# Interface substitutions in a minibinder against peptidyl-tRNA hydrolase

The target was peptidyl-tRNA hydrolase from *Sulfitobacter litoralis*.

Target sequence: MGDDVYRGFAHDLKTTIPAPSSAQVEGHIGDDLRLYSILRTDITMSQGKANAQCGHAYVAAAIGALGTPEGDAYARLIPGTKICLDGGSLQKMQLLIEQLSLQGIPCFPIIDRDHVELPDFDGSPILTAIGLGPFTRADTPRALRKLKLFKGLQA

Starting binder sequence: QRKELTYEDFEVVQDANRALMGAFAAGSIELTKEVKEYTKQYLKKHGMDVEQIMVLLNPLINKIKKILQ

Predicted starting complex, target first:
């Protein structure tokens, strides 16, 4: 199957990644699961752009968790709780990715490309968000608990 | 000591973590090892910092292998 138009790394891995399969949902596992997006806030985005970047983050995290008890339980929620946190600068976002990765928590950085919205989007690739979870409130990593809810793009 | 990560580094982290979670969902230590080795070769081929990126991926890799053993 050489007909995928994936870029770089993802294209070369496509051949063996299985489709996620759902396990039977356990009701009490899903009681307070929440999905997280961490939005970079040292750059200017229209509200619609910021919403889309968070959407990418939530989707990446949800898909990445399918096949685990928590991921499957979250996927069946209607609606599933989604939290958007203020990640701050690129530097803080990188530190967060590093902290979570060292704990063995999969992080899904979102790279935007081919978008022009000056001054910060010139069409070049740029980190905009991180997808994480789902976690129960009790299991939410401490690094996330220190972040504030995203309130707007005014900094 | 943290070297600034590039957008290519972040993309590898995203794609590798997705592949690793797929291997975990499949219950496959073999797929987990394949993702690890492929990622290392990809990083070498593209002149990326293998050590820096694998420090970010190895904790999940080891966790998956421990759970599935």
């Amino acid at each position: 199957m050489g007909d995928d138009v994936y870029r770089g790394f993802a294209h070369d891995l496509k051949t063996t990644i299985p489709a996620p399969s759902s396990a039977q949902v356990e009701g009490h596992i899903g009681d307070d699961l929440r999905l997280y997006s961490i939005l970079r806030t040292d750059i200017t985005m229209s509200q619609g752009k910021a919403n889309a970047q968070c959407g990418h983050a939530y989707v990446a995290a949800a898909i990445g968790a399918l096949g685990t008890p928590e991921g499957d339980a979250y996927a069946r929620l209607i609606p599933g709780t989604k939290i958007c946190l203020d990640g701050g600068s690129l530097q803080k976002m990188q530190l967060l990715i590093e902290q979570l990765s060292l704990q063995g928590i999969p992080c899904f950085p979102i790279i935007d490309r081919d978008h022009v919205e000056l001054p910060d989007f010139d069409g070049s690739p740029i980190l905009t968000a991180i997808g994480l979870g789902p976690f129960t409130r009790a299991d939410t990593p401490r690094a996330l608990r220190k972040l504030k809810l995203f309130k707007g793009l005014q900094a | 000591q943290r070297k600034e990560l590039t957008y290519e580094d972040f993309e590898v982290v995203q794609d590798a973590n997705r592949a690793l979670m797929g291997a975990f969902a499949a219950g496959s230590i073999e797929l987990t090892k394949e993702v690890k080795e492929y990622t290392k070769q990809y990083l070498k081929k593209h002149g990326m910092d293998v050590e820096q990126i694998m420090v970010l991926l190895n904790p999940l890799i080891n966790k998956i292998k421990k759970i599935l053993q």

All structures and binding outcomes described here were computational predictions, and none was measured experimentally.

## The binder's first helix and its surroundings

Candidate 1 combined the binder substitutions F10->N and V13->F. F10 had rested against target L90, Q94, I97, P109, I111 and L127, and V13 against target P109. The pair was predicted to be severely damaging, and no reliable complex emerged. A polar amide probably suited this largely hydrophobic patch poorly, although added bulk at position 13 may also have interfered.

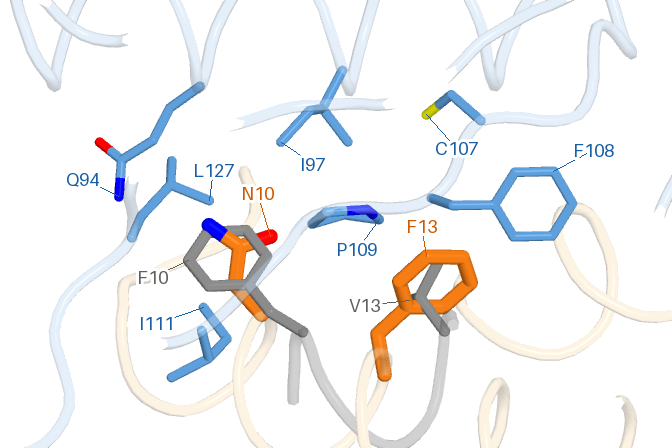
F10->N and V13->F near target I97, P109 and I111, with old side chains gray, new ones orange and target residues blue. Only one of the repeated predictions is pictured each time, with dashes for its possible hydrogen bonds; some don't hold up in repeat predictions, and the text doesn't count them.

Candidate 2 carried R2->H and T39->W. Binder R2 had only grazed target E98, and T39, in helix 2, had made no lasting contact. This was predicted to be highly damaging. The binder could not be placed with confidence, which the original contacts did not explain.

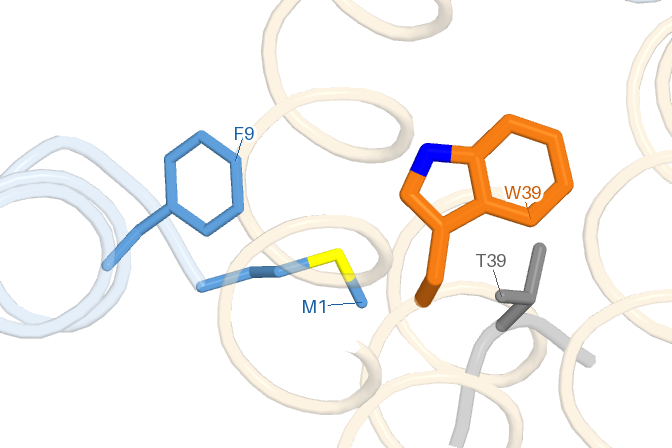
T39->W, shown with target M1 and F9.

Candidate 3 paired A19->V, at a position without consistent target contact, with L56->S, whose leucine had reached from helix 3 to target E98 and S101. The predicted effect was very damaging, leaving the binding mode uncertain. Serine may have been too short to replace the leucine's packing.

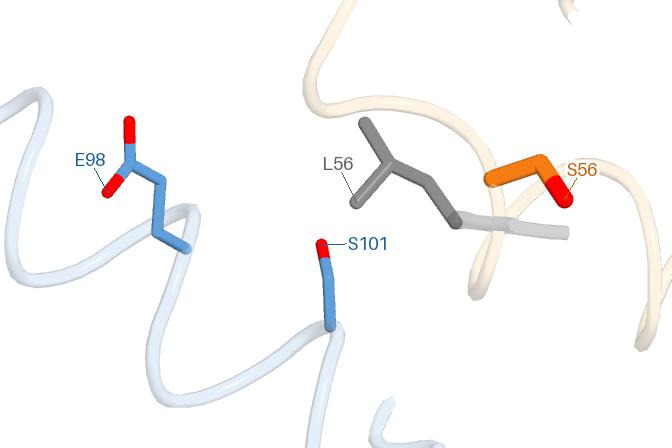
L56->S beside target E98 and S101.

Candidate 4 introduced L5->Y and F10->N. Binder L5, in the N-terminal loop, had touched target Q94 and hydrogen-bonded to it through the backbone, while F10 had covered the hydrophobic patch. These were predicted to be severely damaging. The complex was again poorly defined, pointing to the removal of F10 as a plausible shared cause.

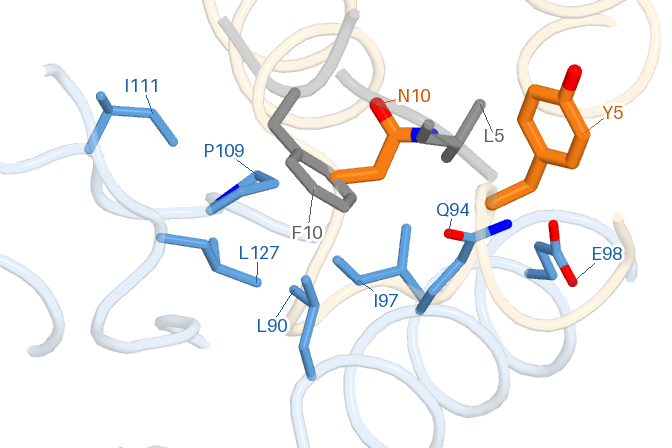
L5->Y and F10->N overlaid on the earlier pose, near target Q94, I97 and I111.

Candidate 5 joined F10->V, at the same patch, to Y38->L, at a helix 2 position with no stable target partner. It was predicted to be strongly damaging and gave no dependable arrangement. Valine retained hydrophobicity but perhaps lacked the ring's reach; an effect of Y38->L on the fold was also possible.

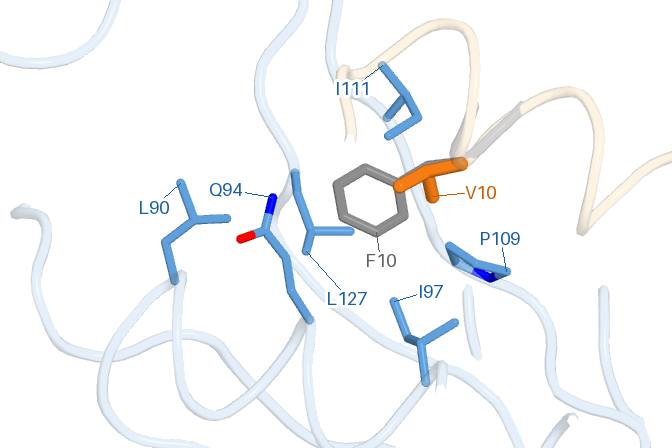
F10->V among target L90, I97, I111 and L127.

Candidate 6 contained N17->D and F24->Y. Binder N17 had contacted target P106 and F108 and hydrogen-bonded to the C107 backbone, while binder F24 had met target T68. The combination was predicted to be highly damaging, with no convincing placement. Aspartate may have brought an unfavorable charge against a nonpolar surface.

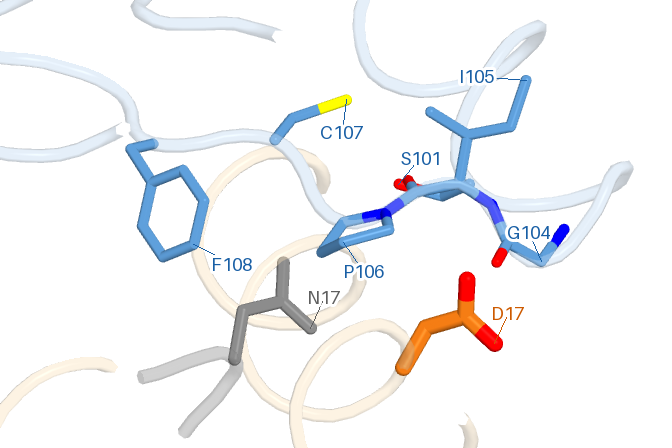
N17->D overlaid on the earlier pose, near target P106, C107 and F108.

Candidate 7 made M21->S and L56->Q. The methionine had lain against target G64 and P106, and the leucine against target E98 and S101. Together they were predicted to be severely damaging. The binder's position became uncertain, possibly because both substitutions removed nonpolar contact surface.

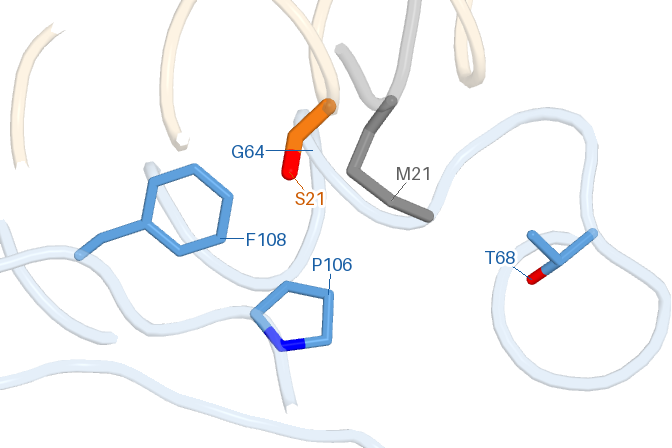
M21->S near target G64, T68, P106 and F108.

Candidate 8 combined F10->L, at the hydrophobic patch, with N17->H, where asparagine had bonded to the target C107 backbone. This was predicted to be very damaging. L10 reached only target I111 and L127, and H17 only target F108. Binder L5 and Y7 gained contacts, but binder Q14 lost its bond to the target P109 backbone. Thinner coverage of the target strand probably outweighed the gains.

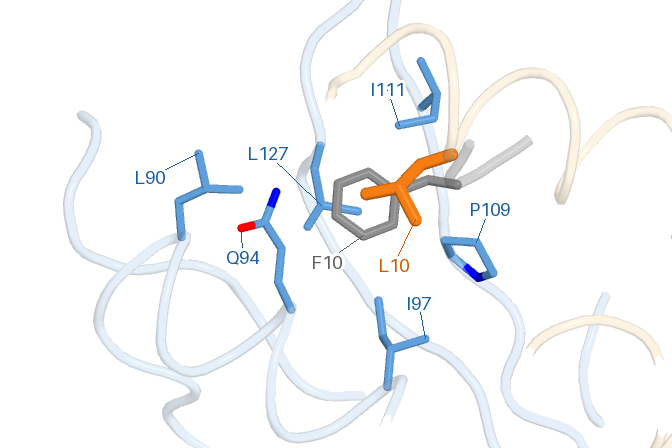
F10->L among target I97, P109, I111 and L127.

Candidate 9 carried R18->F and P59->Y. Binder R18 had brushed target I63 and F108, and binder P59 had sat against target S101 and L102. The pair was predicted to be strongly damaging. No trustworthy complex formed, perhaps because one or both rings crowded the interface.

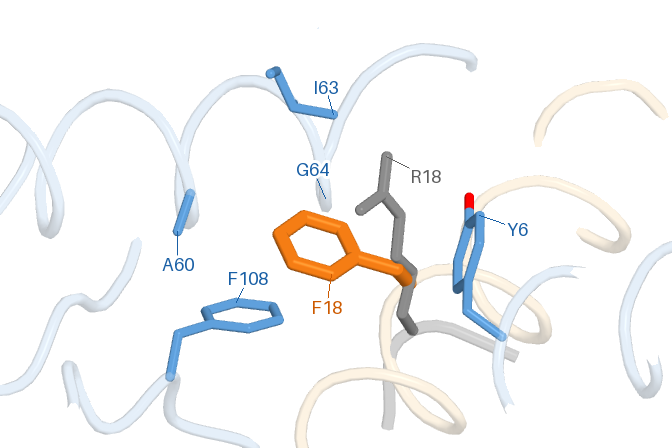
R18->F near target A60, I63, G64 and F108.

## The target surfaces around E98 and G64

Candidate 10 introduced E4->P and Q52->R into the working design, still the starting sequence. Binder E4 had lightly touched target L90 and Q94, whereas Q52 had lacked a regular partner. The substitutions were predicted to be advantageous, and both were carried forward. R52 formed a salt bridge with target E98, while P4 only skimmed target Q94. The binder shifted, losing some contacts as its Y7 gained a hydrogen bond to target R40. Charge pairing or a stiffer loop could have helped, but their contributions were not separated.

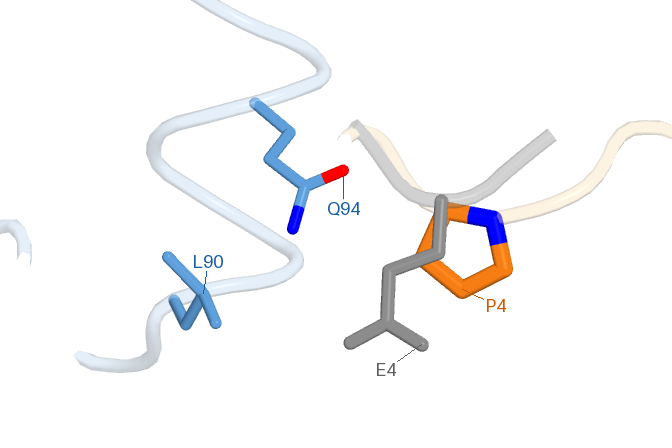
E4->P beside target L90 and Q94.

Candidate 11 paired N17->D with F24->L. In the new working design, N17 had touched target F108 and bonded to the C107 backbone, and F24 had leaned on target L66 and G67. The result was predicted to be severely damaging. D17 kept its F108 contact without the bond, and L24 scarcely reached L66. Either the added charge or the diminished packing may have been responsible.

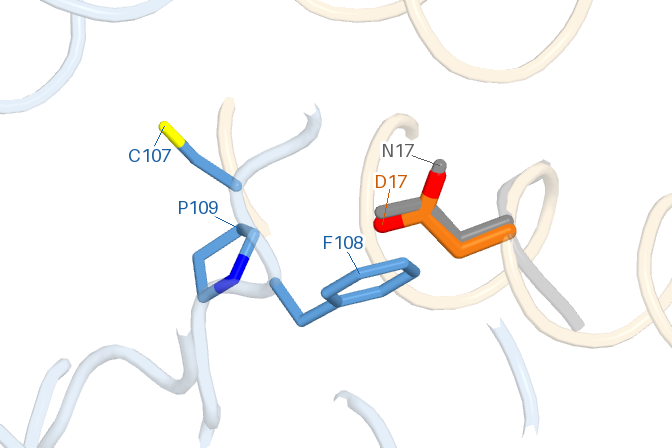
N17->D beside target C107, F108 and P109.

Candidate 12 contained M21->F and F24->K. Binder M21 had contacted target I63, G64 and F108, and binder F24 target L66 and G67. This pair was predicted to be advantageous and entered the working design. F21 extended the methionine's contacts to target A60, and K24 hydrogen-bonded to the backbone of target I63, G64 and L66. The ring plausibly filled the surface more fully, while lysine suited the carbonyls exposed at a helix end. Binder N17 lost its bond to target C107, suggesting that this bond was dispensable here.

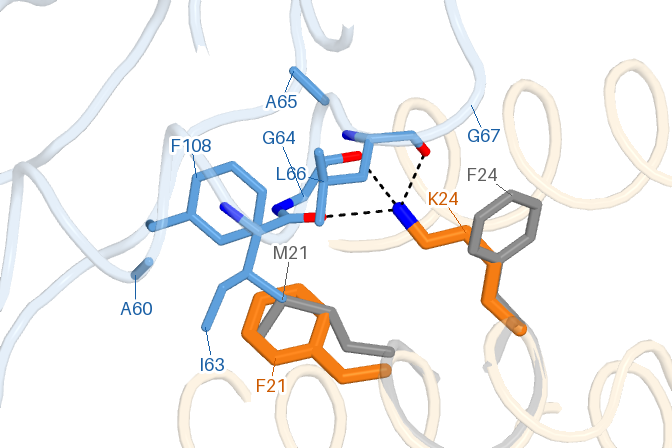
M21->F and F24->K near target A60, I63, G64, L66 and F108.

## The binder's third helix and the interface margins

Candidate 13 made L60->F and K63->Q. The leucine had touched target F108, and the lysine target P106. They were predicted to be highly damaging, and the binding geometry was unresolved. Added bulk at position 60 and loss of the long, charged lysine were both possible causes.

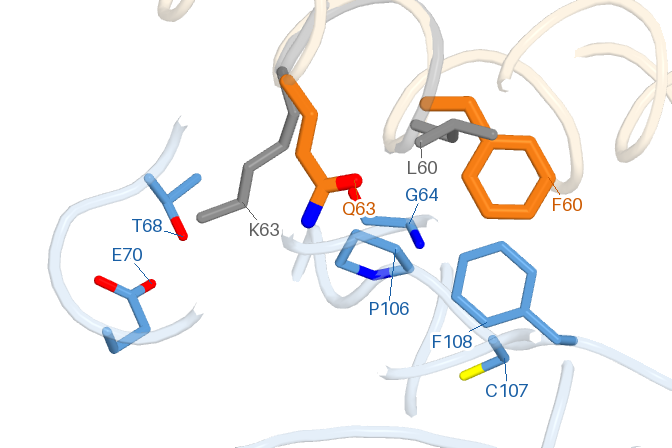
L60->F and K63->Q overlaid on the earlier pose, near target T68, E70, P106 and F108.

Candidate 14 combined Y7->Q with L60->F. Binder Y7 had bonded to target R40 and nestled among L90, I111, P125, I126 and L127, while binder L60 had met target F108. The predicted outcome was very damaging. Q7 kept the R40 bond and added one to the L127 backbone, but lost I111 and P125. F60 moved onto target G64, A65, T68 and P106, and helix 3 lost contacts with target E98, S101 and L102. New polar bonds apparently could not offset the lost packing.

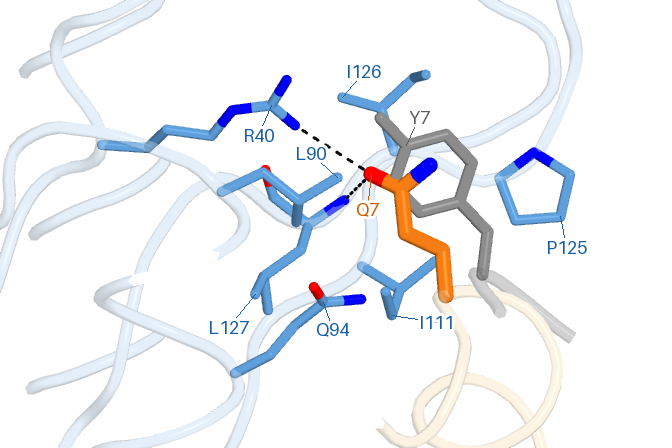
Y7->Q among target R40, L90, I111, P125 and L127.

Candidate 15 carried K24->H and I67->Q. The lysine had bonded to the backbone of target I63, G64 and L66, and the isoleucine had touched target G67 and T68. These were predicted to be severely damaging. H24 merely grazed L66, although Q67 gained a bond to the G67 backbone. Histidine, shorter and mostly neutral, probably could not cap the helix end, though the loss of isoleucine may also have mattered.

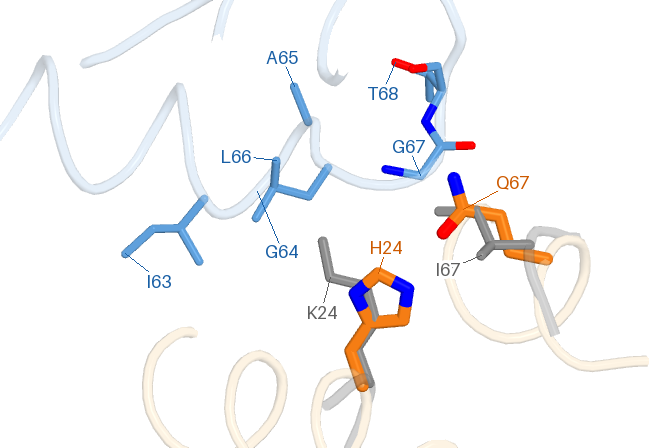
K24->H and I67->Q near target I63, G64, L66, G67 and T68.

Candidate 16 paired R18->Q with L60->F. Binder R18 had made no persistent contact, and L60 had rested on target F108. The pair was predicted to be tolerated, with essentially no change, and was not carried forward. Q18 stayed unengaged, while F60 retained F108 and added target G64 and P106. Phenylalanine could therefore be accommodated, which indirectly implicated K63->Q and Y7->Q in the earlier losses.

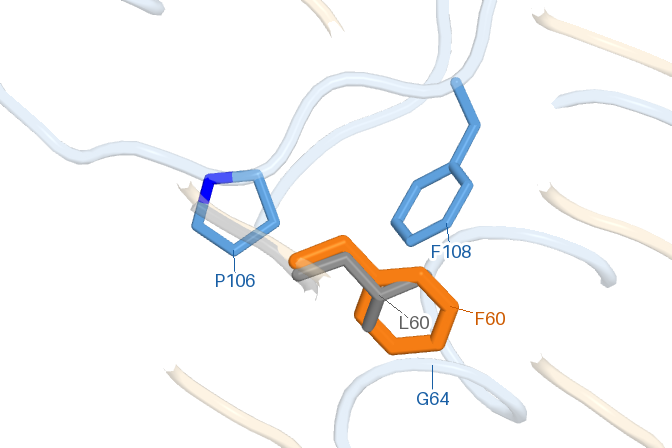
L60->F beside target G64, P106 and F108.

## The whole interface

The best design was candidate 12, carrying E4->P, M21->F, F24->K and Q52->R. It was predicted to be far better than the start, with a confidently modelled interface.

Final binder sequence: QRKPLTYEDFEVVQDANRALFGAKAAGSIELTKEVKEYTKQYLKKHGMDVERIMVLLNPLINKIKKILQ

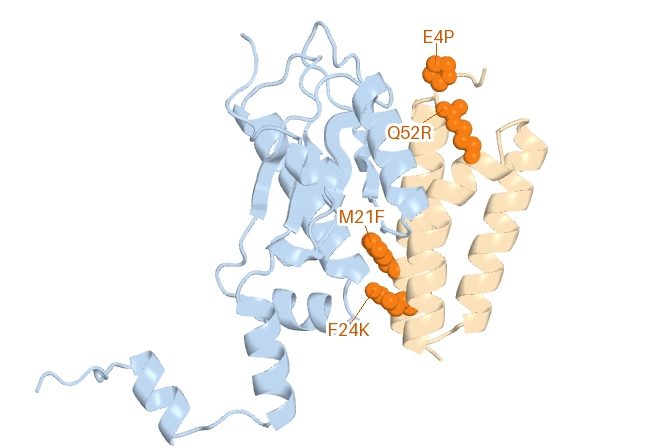
The final complex, with the target pale blue, the binder pale orange and side chains differing from the start as orange spheres.

The predictions favored aromatic residues at binder positions 7 and 10, covering the hydrophobic target surface around I111 and L127, with Y7 also bonding to target R40. Further along helix 1, they favored a neutral amide at 17 beside target F108, phenylalanine at 21 against target A60, I63 and G64, and lysine at 24 reaching the backbone at that helix's end. Salt bridges joined binder E11 to target R113 and binder R52 to target E98. On helix 3, the preferred design kept nonpolar L56, P59 and I67 along with K63, while position 60 accepted leucine or phenylalanine.

Because substitutions always came in pairs, each single-position preference remained an inference. Within that limit, the predictions favored avoiding smaller or nonaromatic side chains at binder positions 7 and 10, aspartate or histidine at 17, polar replacements at 21 and 56, histidine at 24, a bulky ring at 59, and glutamine at 63.